The starting design is a 119-residue nanobody that the model cannot place with confidence anywhere on its target, the copper chaperone PCu(A)C from Vitreoscilla. All structures and binding outcomes here are computed, and none is measured.

Target: MLKKWMAAAVLVAISASAQAQVVADAAWSRMTAATAPTGVVFMQLHNTGKEADALVSATTPVAKKVELHNHIHDNGVMRMRQVAQIEVAAEGHVTLQPGGLHVMLMGLKQPLKLQQTFPLVLKYASGRSQTVTVTVNNGEGMVSTHQKNGAHSQNEHHNHH

Starting nanobody: QVKLQESGGGLVQPGGSLRLSCASSVPLYSPYVMGWYRQAPGKQRELVAGIDFSGSSKYADSVKGRFTISRDDAKNTVFLQMNSLTTEDTAVYYCNADDIFSIKILIYWGQGTQVTVSS

Predicted structure:
Amino acid sequence: MLKKWMAAAVLVAISASAQAQVVADAAWSRMTAATAPTGVVFMQLHNTGKEADALVSATTPVAKKVELHNHIHDNGVMRMRQVAQIEVAAEGHVTLQPGGLHVMLMGLKQPLKLQQTFPLVLKYASGRSQTVTVTVNNGEGMVSTHQKNGAHSQNEHHNHH
Amino acid sequence: QVKLQESGGGLVQPGGSLRLSCASSVPLYSPYVMGWYRQAPGKQRELVAGIDFSGSSKYADSVKGRFTISRDDAKNTVFLQMNSLTTEDTAVYYCNADDIFSIKILIYWGQGTQVTVSS
């Protein structure tokens, strides 16, 4: 009686692959002056999955260390503060942009030059990794055409822009 | 808009020391990278030193070990301590501020201060 119905359990395992699906795109950086020991990367994070995920770290050959940061207001002054992660809600979006969340490139090995590209390896809390190509521009960076920007896809209170 | 004012230039003998100051209208812990450049007569403006909001610094090879960039957040002031000066350090020294988070390239310059190293 019980052995007839074991075949139905196989289909349940396929649904477990529909987890968080955060994908980064539109990654850009501004060219830097020769004095700049630090650079910055902006991008779009899209989660098409049904579970939240988070960007937790990144690496790149162009810098000694990579950190995740946000801007905060402190007594009317905008300061930068390192954050442990950037959460992307299920079916949500987060925009990393000037005045908000961003990726900091600490200890640049060389100035970032106009039209340069470089790899940035992103690691997510889910254990996924993604390599994006960052394009260096003259500060006229690409702005996402998404209509769901900012407030709906971010867990941070410091959404400035 | 960012306003920068250099001071502390002057005449000094070889082997001497001088301390330049750059007063900033923006807080130094903001998104700006602060720097010192110099321009000798007939030369292109060249990097001397840079410092970011975390205090991380970078130097031109020609000044490493002799010059130190620093910051005082309470005074919104960046300093350049110049030791063991030679006649090759004679130049107009400029402070700058670079907003590395701006969508547009926004680099602000001070008016410059003259440093003359001469016997």
């Amino acid at each position: 009686m019980l052995k007839k119905w074991m075949a139905a359990a196989v289909l349940v395992a396929i649904s477990a692959s529909a987890q968080a699906q955060v994908v980064a795109d539109a990654a850009w950086s501004r060219m830097t002056a020769a004095t700049a020991p630090t650079g910055v990367v902006f991008m779009q994070l899209h989660n098409t999955g049904k579970e939240a995920d988070a960007l937790v770290s990144a690496t790149t050959p162009v810098a000694k260390k990579v950190e995740l940061h946000n801007h905060i207001h402190d007594n009317g002054v905008m300061r930068m503060r390192q954050v442990a992660q950037i959460e992307v809600a299920a079916e949500g979006h987060v925009t990393l942009q000037p005045g908000g969340l961003h990726v900091m490139l600490m200890g640049l090995k060389q100035p970032l030059k106009l039209q340069q590209t470089f790899p940035l390896v992103l690691k997510y809390a889910s254990g996924r990794s993604q390599t994006v190509t960052v394009t260096v521009n003259n500060g006229e960076g690409m702005v996402s055409t998404h209509q769901k920007n900012g407030a709906h896809s971010q867990n941070e209170h410091h959404n400035h822009h | 808009q960012v306003k920068l004012q250099e001071s502390g230039g002057g005449l000094v003998q070889p082997g001497g020391s001088l301390r330049l100051s750059c007063a900033s209208s923006v807080p130094l812990y903001s998104p700006y990278v602060m720097g010192w450049y110099r321009q000798a007569p007939g030369k292109q403006r060249e990097l001397v030193a840079g410092i970011d909001f975390s205090g991380s610094s970078k130097y031109a090879d020609s000044v490493k070990g002799r010059f130190t960039i620093s910051r005082d957040d309470a005074k919104n002031t960046v300093f350049l301590q110049m030791n063991s000066l030679t006649t090759e350090d004679t130049a107009v020294y400029y402070c700058n501020a670079d907003d590395i988070f701006s969508i547009k390239i926004l680099i602000y310059w001070g008016q410059g201060t003259q440093v003359t190293v001469s016997s």

Numbering runs sequentially along each chain, not by an antibody scheme. Each step is compared with the reference, the best design so far.

## Step 1: CDR3

Q: The binder changes D to N at position 99, I to P at 100 and K to N at 104, none with known contacts. Is this likely to harm binding?

A: Yes, it is predicted to be harmful. The pose stays uncertain, so contacts cannot explain why. The start remains the reference.

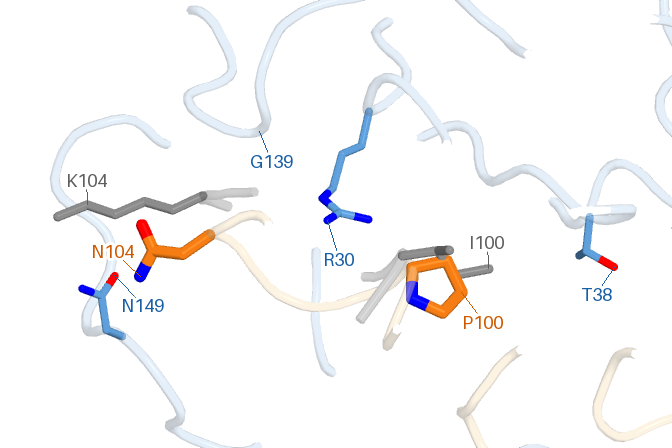
I to P at 100 and K to N at 104 near target R30, T38 and G139, with old side chains gray, new ones orange and target residues blue. Here and below, any dashes link polar atoms that lie close in one sampled model; only those that persist from model to model count as bonds in the text.

## Step 2: CDR1 and CDR3

Q: Again without known contacts, P goes to L at position 27, G to F at 35 and D to E at 99. Is this likely to strengthen binding?

A: No, it probably weakens it. No reliable pose emerges to suggest a cause, and the mutations are dropped.

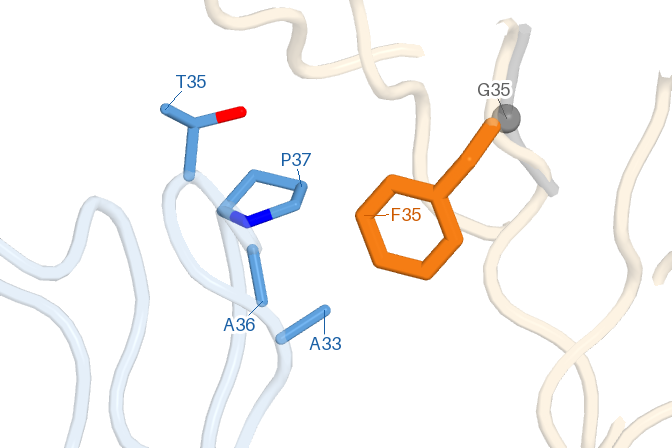
G to F at 35, with target A33, T35, A36 and P37.

## Step 3: CDR2

Q: D becomes Y at position 52 and S becomes L at 54, both without established partners. Does this compromise predicted binding?

A: Yes, it does. Both side chains grow and become less polar, but with the placement unresolved, neither can be blamed. The reference stands.

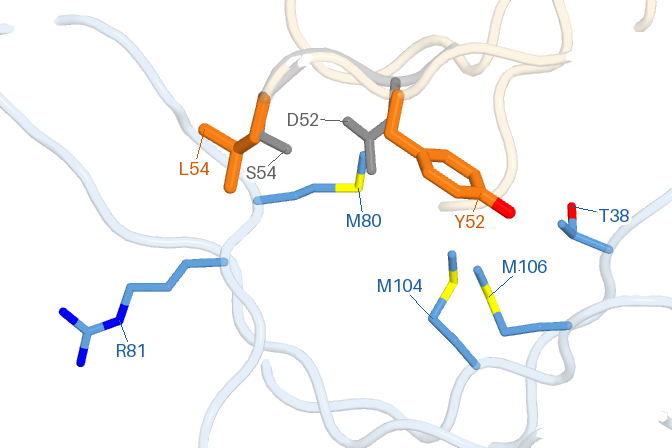
D to Y at 52 and S to L at 54 near target T38, M104 and M106, with the old binder laid onto the new pose.

## Step 4: Position 56

Q: S, with no assignable contacts, becomes R at position 56 in CDR2. How does modelled affinity respond?

A: There is no discernible effect. The long R side chain lies against target P37 and M106, but this brings no clear gain and is not kept.

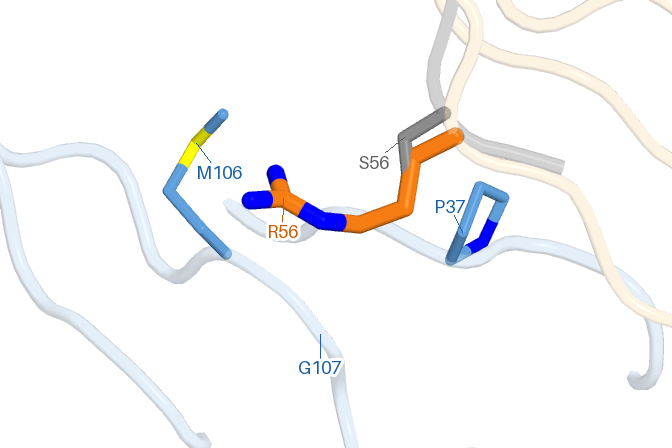
S to R at 56, with target P37, M106 and G107.

## Step 5: All three loops

Q: In the still unplaced reference, Y goes to D at position 29, K to R at 58 and I to L at 103. Does predicted recognition improve?

A: Yes, and this becomes the reference. Binder D29 forms a salt bridge with target R79. Binder R58 rests on target T35 and hydrogen-bonds to the backbone of L108, while binder L103 grazes target P98, N138 and G139. The polar pairings may help fix the orientation, though no mutation is isolated.

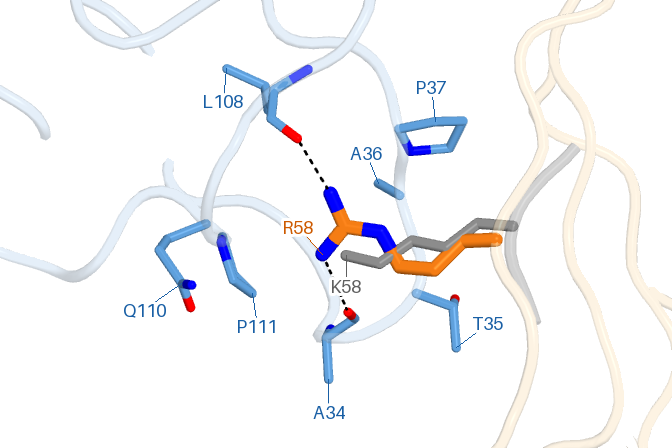
K to R at 58, with target T35, A36, L108 and Q110.

## Step 6: Position 30

Q: Binder S30, in CDR1, only brushes target M78 and M80. Is S to N at position 30 likely to harm binding?

A: No, it is likely neutral. The new amide hydrogen-bonds to the backbone of target M78, and binder R58 gains contact with target P111. The bond may merely replace one to water. The reference is unchanged.

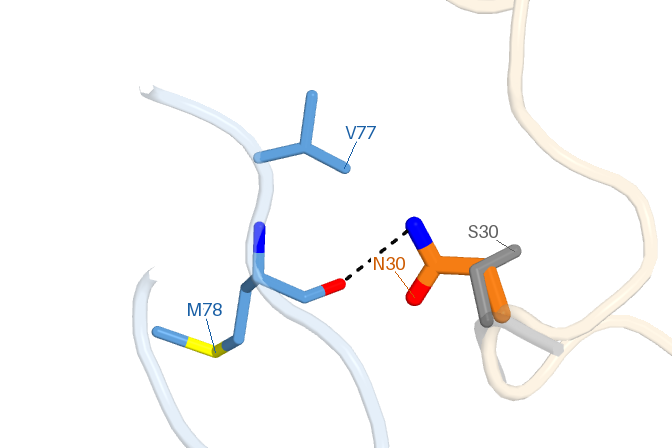
S to N at 30, with target V77 and M78.

## Step 7: Positions 57 and 105

Q: Binder S57 in CDR2 lightly touches target P37, as binder I105 in CDR3 does target R30. Are S to T at position 57 and I to L at 105 likely to strengthen binding?

A: Yes, the model favors them, and both are carried forward. T57 still only skims target P37, but L105 settles against target A33, and binder S102 gains a hydrogen bond to target R30. Leucine's different branching may seat CDR3 better, although the mutations are not tested apart.

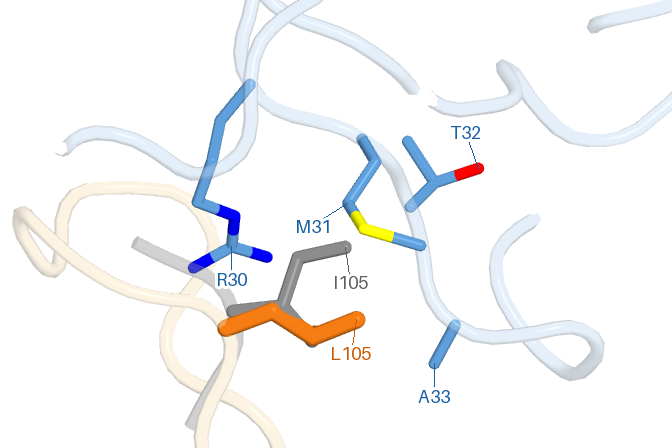
I to L at 105 beside target R30 to A33, with the old binder laid onto the new pose.

## Step 8: Position 52

Q: Binder D52, in CDR2, lies against target P37 and hydrogen-bonds to T38. Does D to H at position 52 compromise predicted binding?

A: Yes, so D stays. The ring touches target T38, M104 and M106 but loses the hydrogen bond. Binder S54 and L103 gain contacts, while binder V33 loses target T35 and binder F53 loses target M104. A small hydrogen-bond acceptor seems to fit better than a ring that disturbs its neighbors.

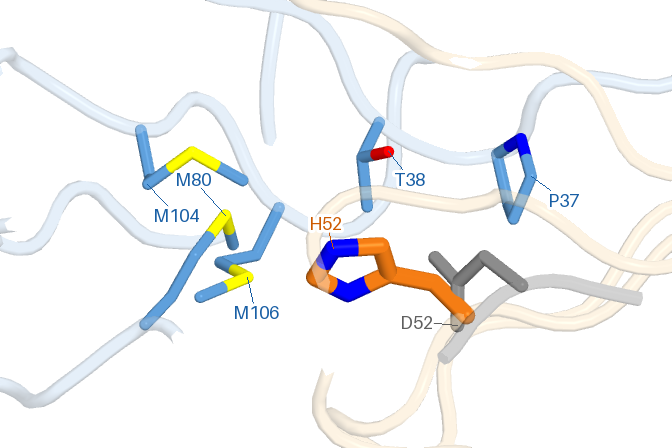
D to H at 52, with target P37, T38, M104 and M106.

## Step 9: Positions 56 and 102

Q: Binder S56 contacts target P37, and binder S102 in CDR3 hydrogen-bonds to target R30. What do S to R at position 56 and S to A at 102 do to computed affinity?

A: It increases, and both enter the reference. R56 reaches target M106 as well as P37. A102 bonds to target R30 through its backbone, so the hydroxyl appears dispensable. R56 alone is neutral in step 4, but on a different background, so the credit remains unassigned.

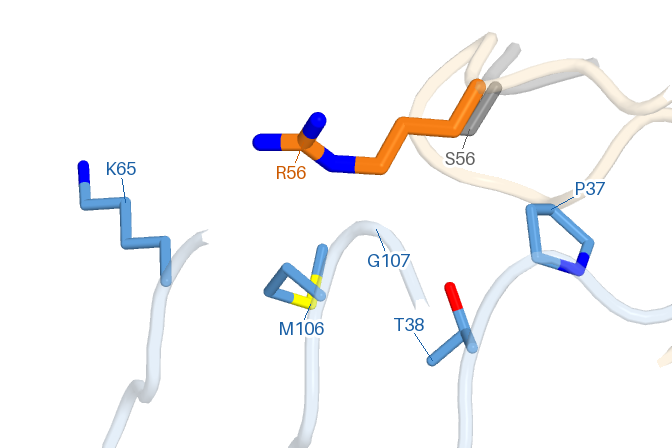
S to R at 56, with target P37, T38, M106 and G107.

## Step 10: Positions 35 and 105

Q: Binder G35 in CDR1 just reaches target T35, and binder L105 lies along target R30, M31, T32 and A33. Do G to S at position 35 and L to Q at 105 improve predicted recognition?

A: No, it worsens sharply, and the pair is rejected. The model can no longer place the binder reliably. A polar amide may poorly replace leucine's packing, or serine may crowd a spot where glycine leaves room.

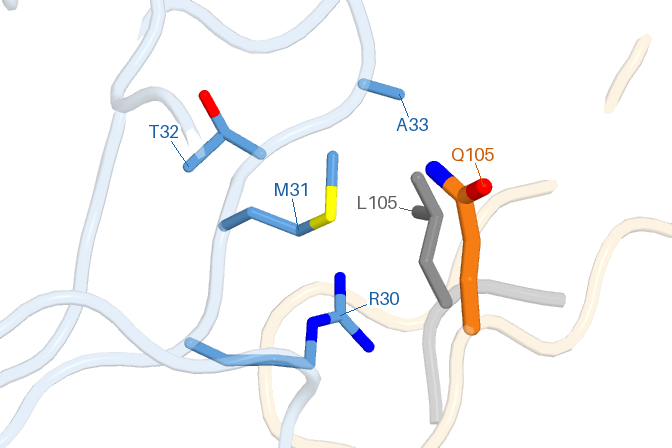
L to Q at 105 beside target R30 to A33, with the variant laid onto the earlier design's pose.

## Step 11: Position 101

Q: Binder F101, in CDR3, sits against target V40, F42, H71, M80 and H102. Is F to L at position 101 likely to harm binding?

A: No, it is likely beneficial, and it joins the reference. L101 keeps all those partners except F42. Binder I100 gains target T38 and binder L103 gains target W28 and G139, though binder D98 loses target A33. The smaller hydrophobic side chain probably lets the loop sit closer.

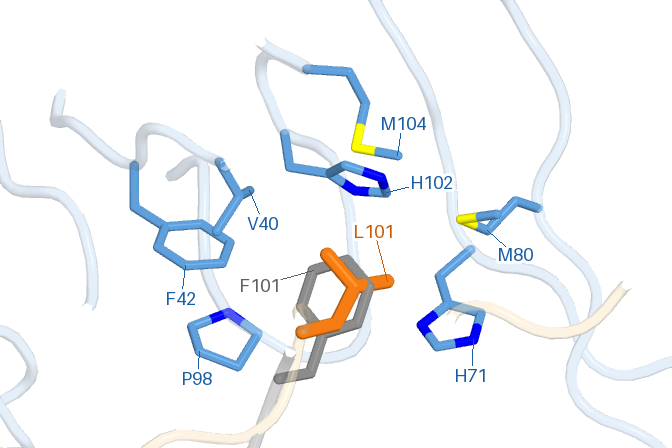
F to L at 101, with target V40, F42, H71, M80 and H102.

## Step 12: Positions 50, 53 and 105

Q: In CDR2, binder G50 grazes target T35, and binder F53 rests on target H69, M80, M104 and M106. Binder L105 contacts target R30, M31 and A33, with a backbone hydrogen bond to N138. Are G to S at position 50, F to W at 53 and L to I at 105 likely to strengthen binding?

A: No, they probably weaken it greatly, and all are discarded. The pose becomes uncertain. Added bulk in CDR2 could be responsible, as could undoing the leucine from step 7.

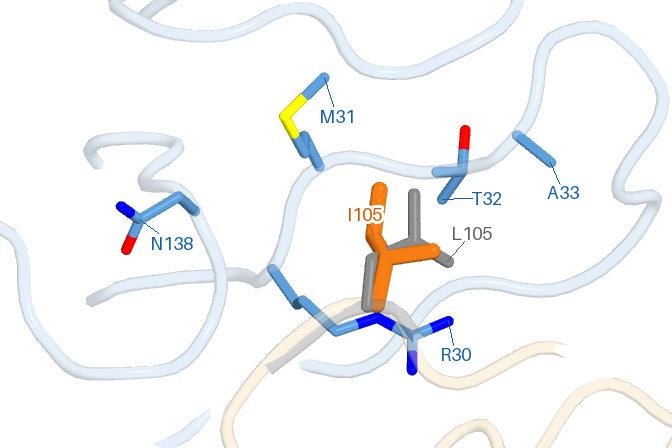
L to I at 105, with target R30, M31, A33 and N138.

## Step 13: Positions 52 and 105

Q: Binder D52 holds target P37 and T38, and L105 has the partners just described. Do D to R at position 52 and L to F at 105 compromise predicted binding?

A: Yes, severely, and the reference stands. No dependable pose survives. Arginine reverses the charge and adds bulk where histidine also fares worse, and phenylalanine may be too large for its site. Either could account for the loss.

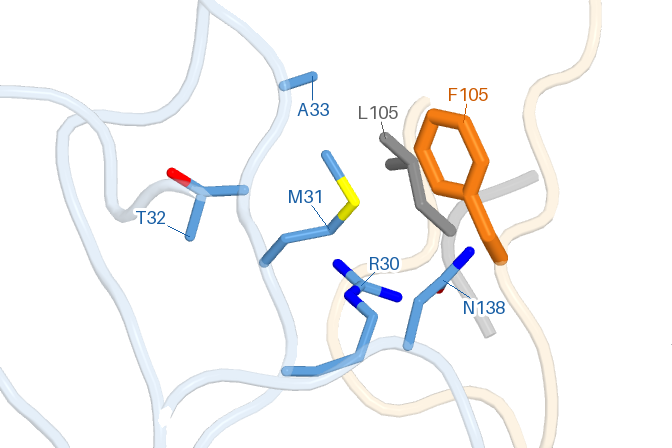
L to F at 105 near target R30, A33 and N138, with the variant laid onto the earlier design's pose.

## Step 14: Positions 105 and 108

Q: In CDR3, L105 lies along target R30, M31 and A33, while Y108 has no lasting target partner. How do L to G at position 105 and Y to L at 108 affect modelled affinity?

A: It falls steeply, and neither is kept. G105 only brushes target R30, and binder L108 makes no consistent contact. Binder D52 gains packing with target T38, but binder A102 and L103 lose their backbone bonds to target R30 and G139, and binder V33 loses target T35. Removing leucine's side chain probably loosens CDR3, though position 108 could matter indirectly.

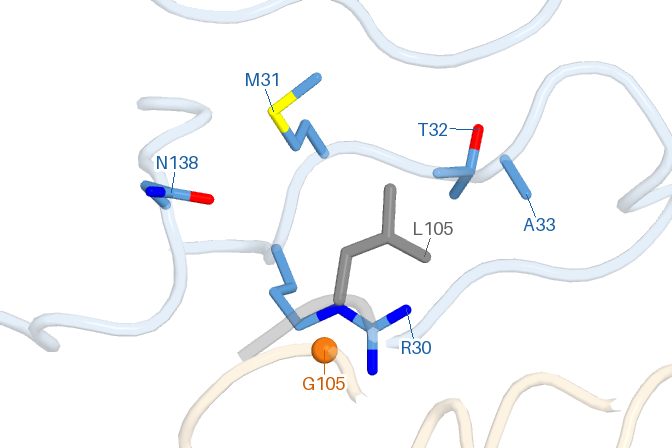
L to G at 105, with target R30, M31, A33 and N138.

## Step 15: Position 106

Q: Binder L106, in CDR3, has no persistent contact with the target. Does L to T at position 106 improve predicted recognition?

A: No, it is essentially unaffected, and the reference stays. T106 also finds no regular partner, and binder L103 loses target M142. This side chain seems to lie outside the interface.

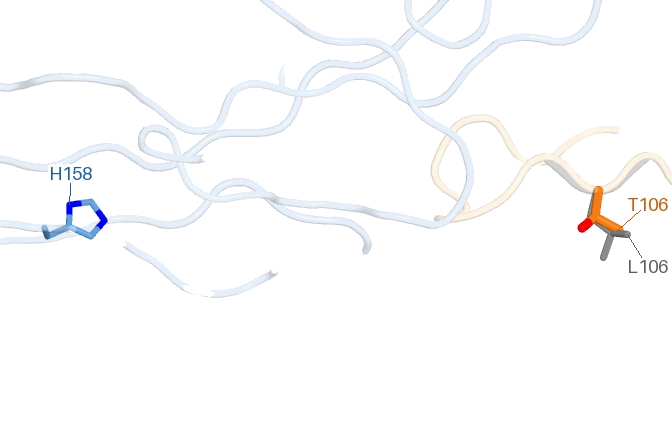
L to T at 106, with target H158.

## The resulting design

The best design comes from step 11. It has a confidently modelled interface and is predicted to bind far better than the start. It carries D29, R56, T57, R58, L101, A102, L103 and L105.

Final nanobody: QVKLQESGGGLVQPGGSLRLSCASSVPLDSPYVMGWYRQAPGKQRELVAGIDFSGRTRYADSVKGRFTISRDDAKNTVFLQMNSLTTEDTAVYYCNADDILALKLLIYWGQGTQVTVSS

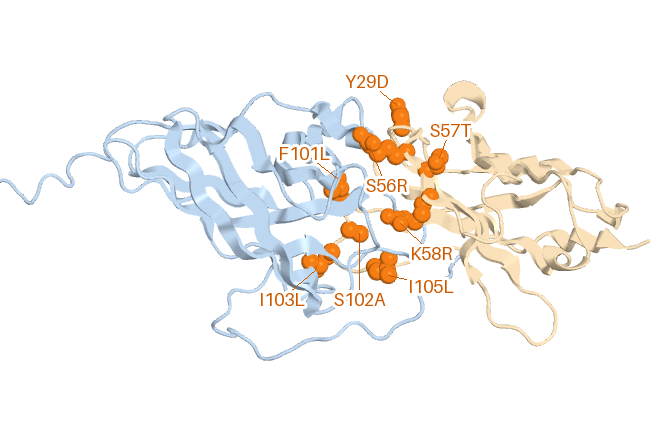
The final complex, with the target pale blue, the binder pale orange and side chains that differ from the start as orange spheres.

## What this target wants

The predictions favor a CDR3 that surrounds target R30, with a salt bridge from binder D98 and backbone hydrogen bonds from positions 99, 102 and 104. Leucines supply much of the packing: 101 against target V40, H71, M80 and H102, 103 against W28, G139 and M142, and 105 against R30, M31 and A33. Only the preference for L over F at 101 is shown in isolation.

In CDR2, the favored arrangement has a small acceptor, D52, bonding to target T38, and the aromatic F53 on the target's methionine-rich strands. Binder R56 and R58 reach the target loops around P37 and L108, while binder V33, Y37 and L47 gather around target T35. In CDR1, the acidic D29 meets target R79.

The predictions argue against larger residues at binder position 52. They also advise caution in replacing L105 or the glycines at 35 and 50, although those losses all involve combined mutations. The substitutions tried at 30 and 106 make little difference, and an added contact alone does not ensure better predicted binding.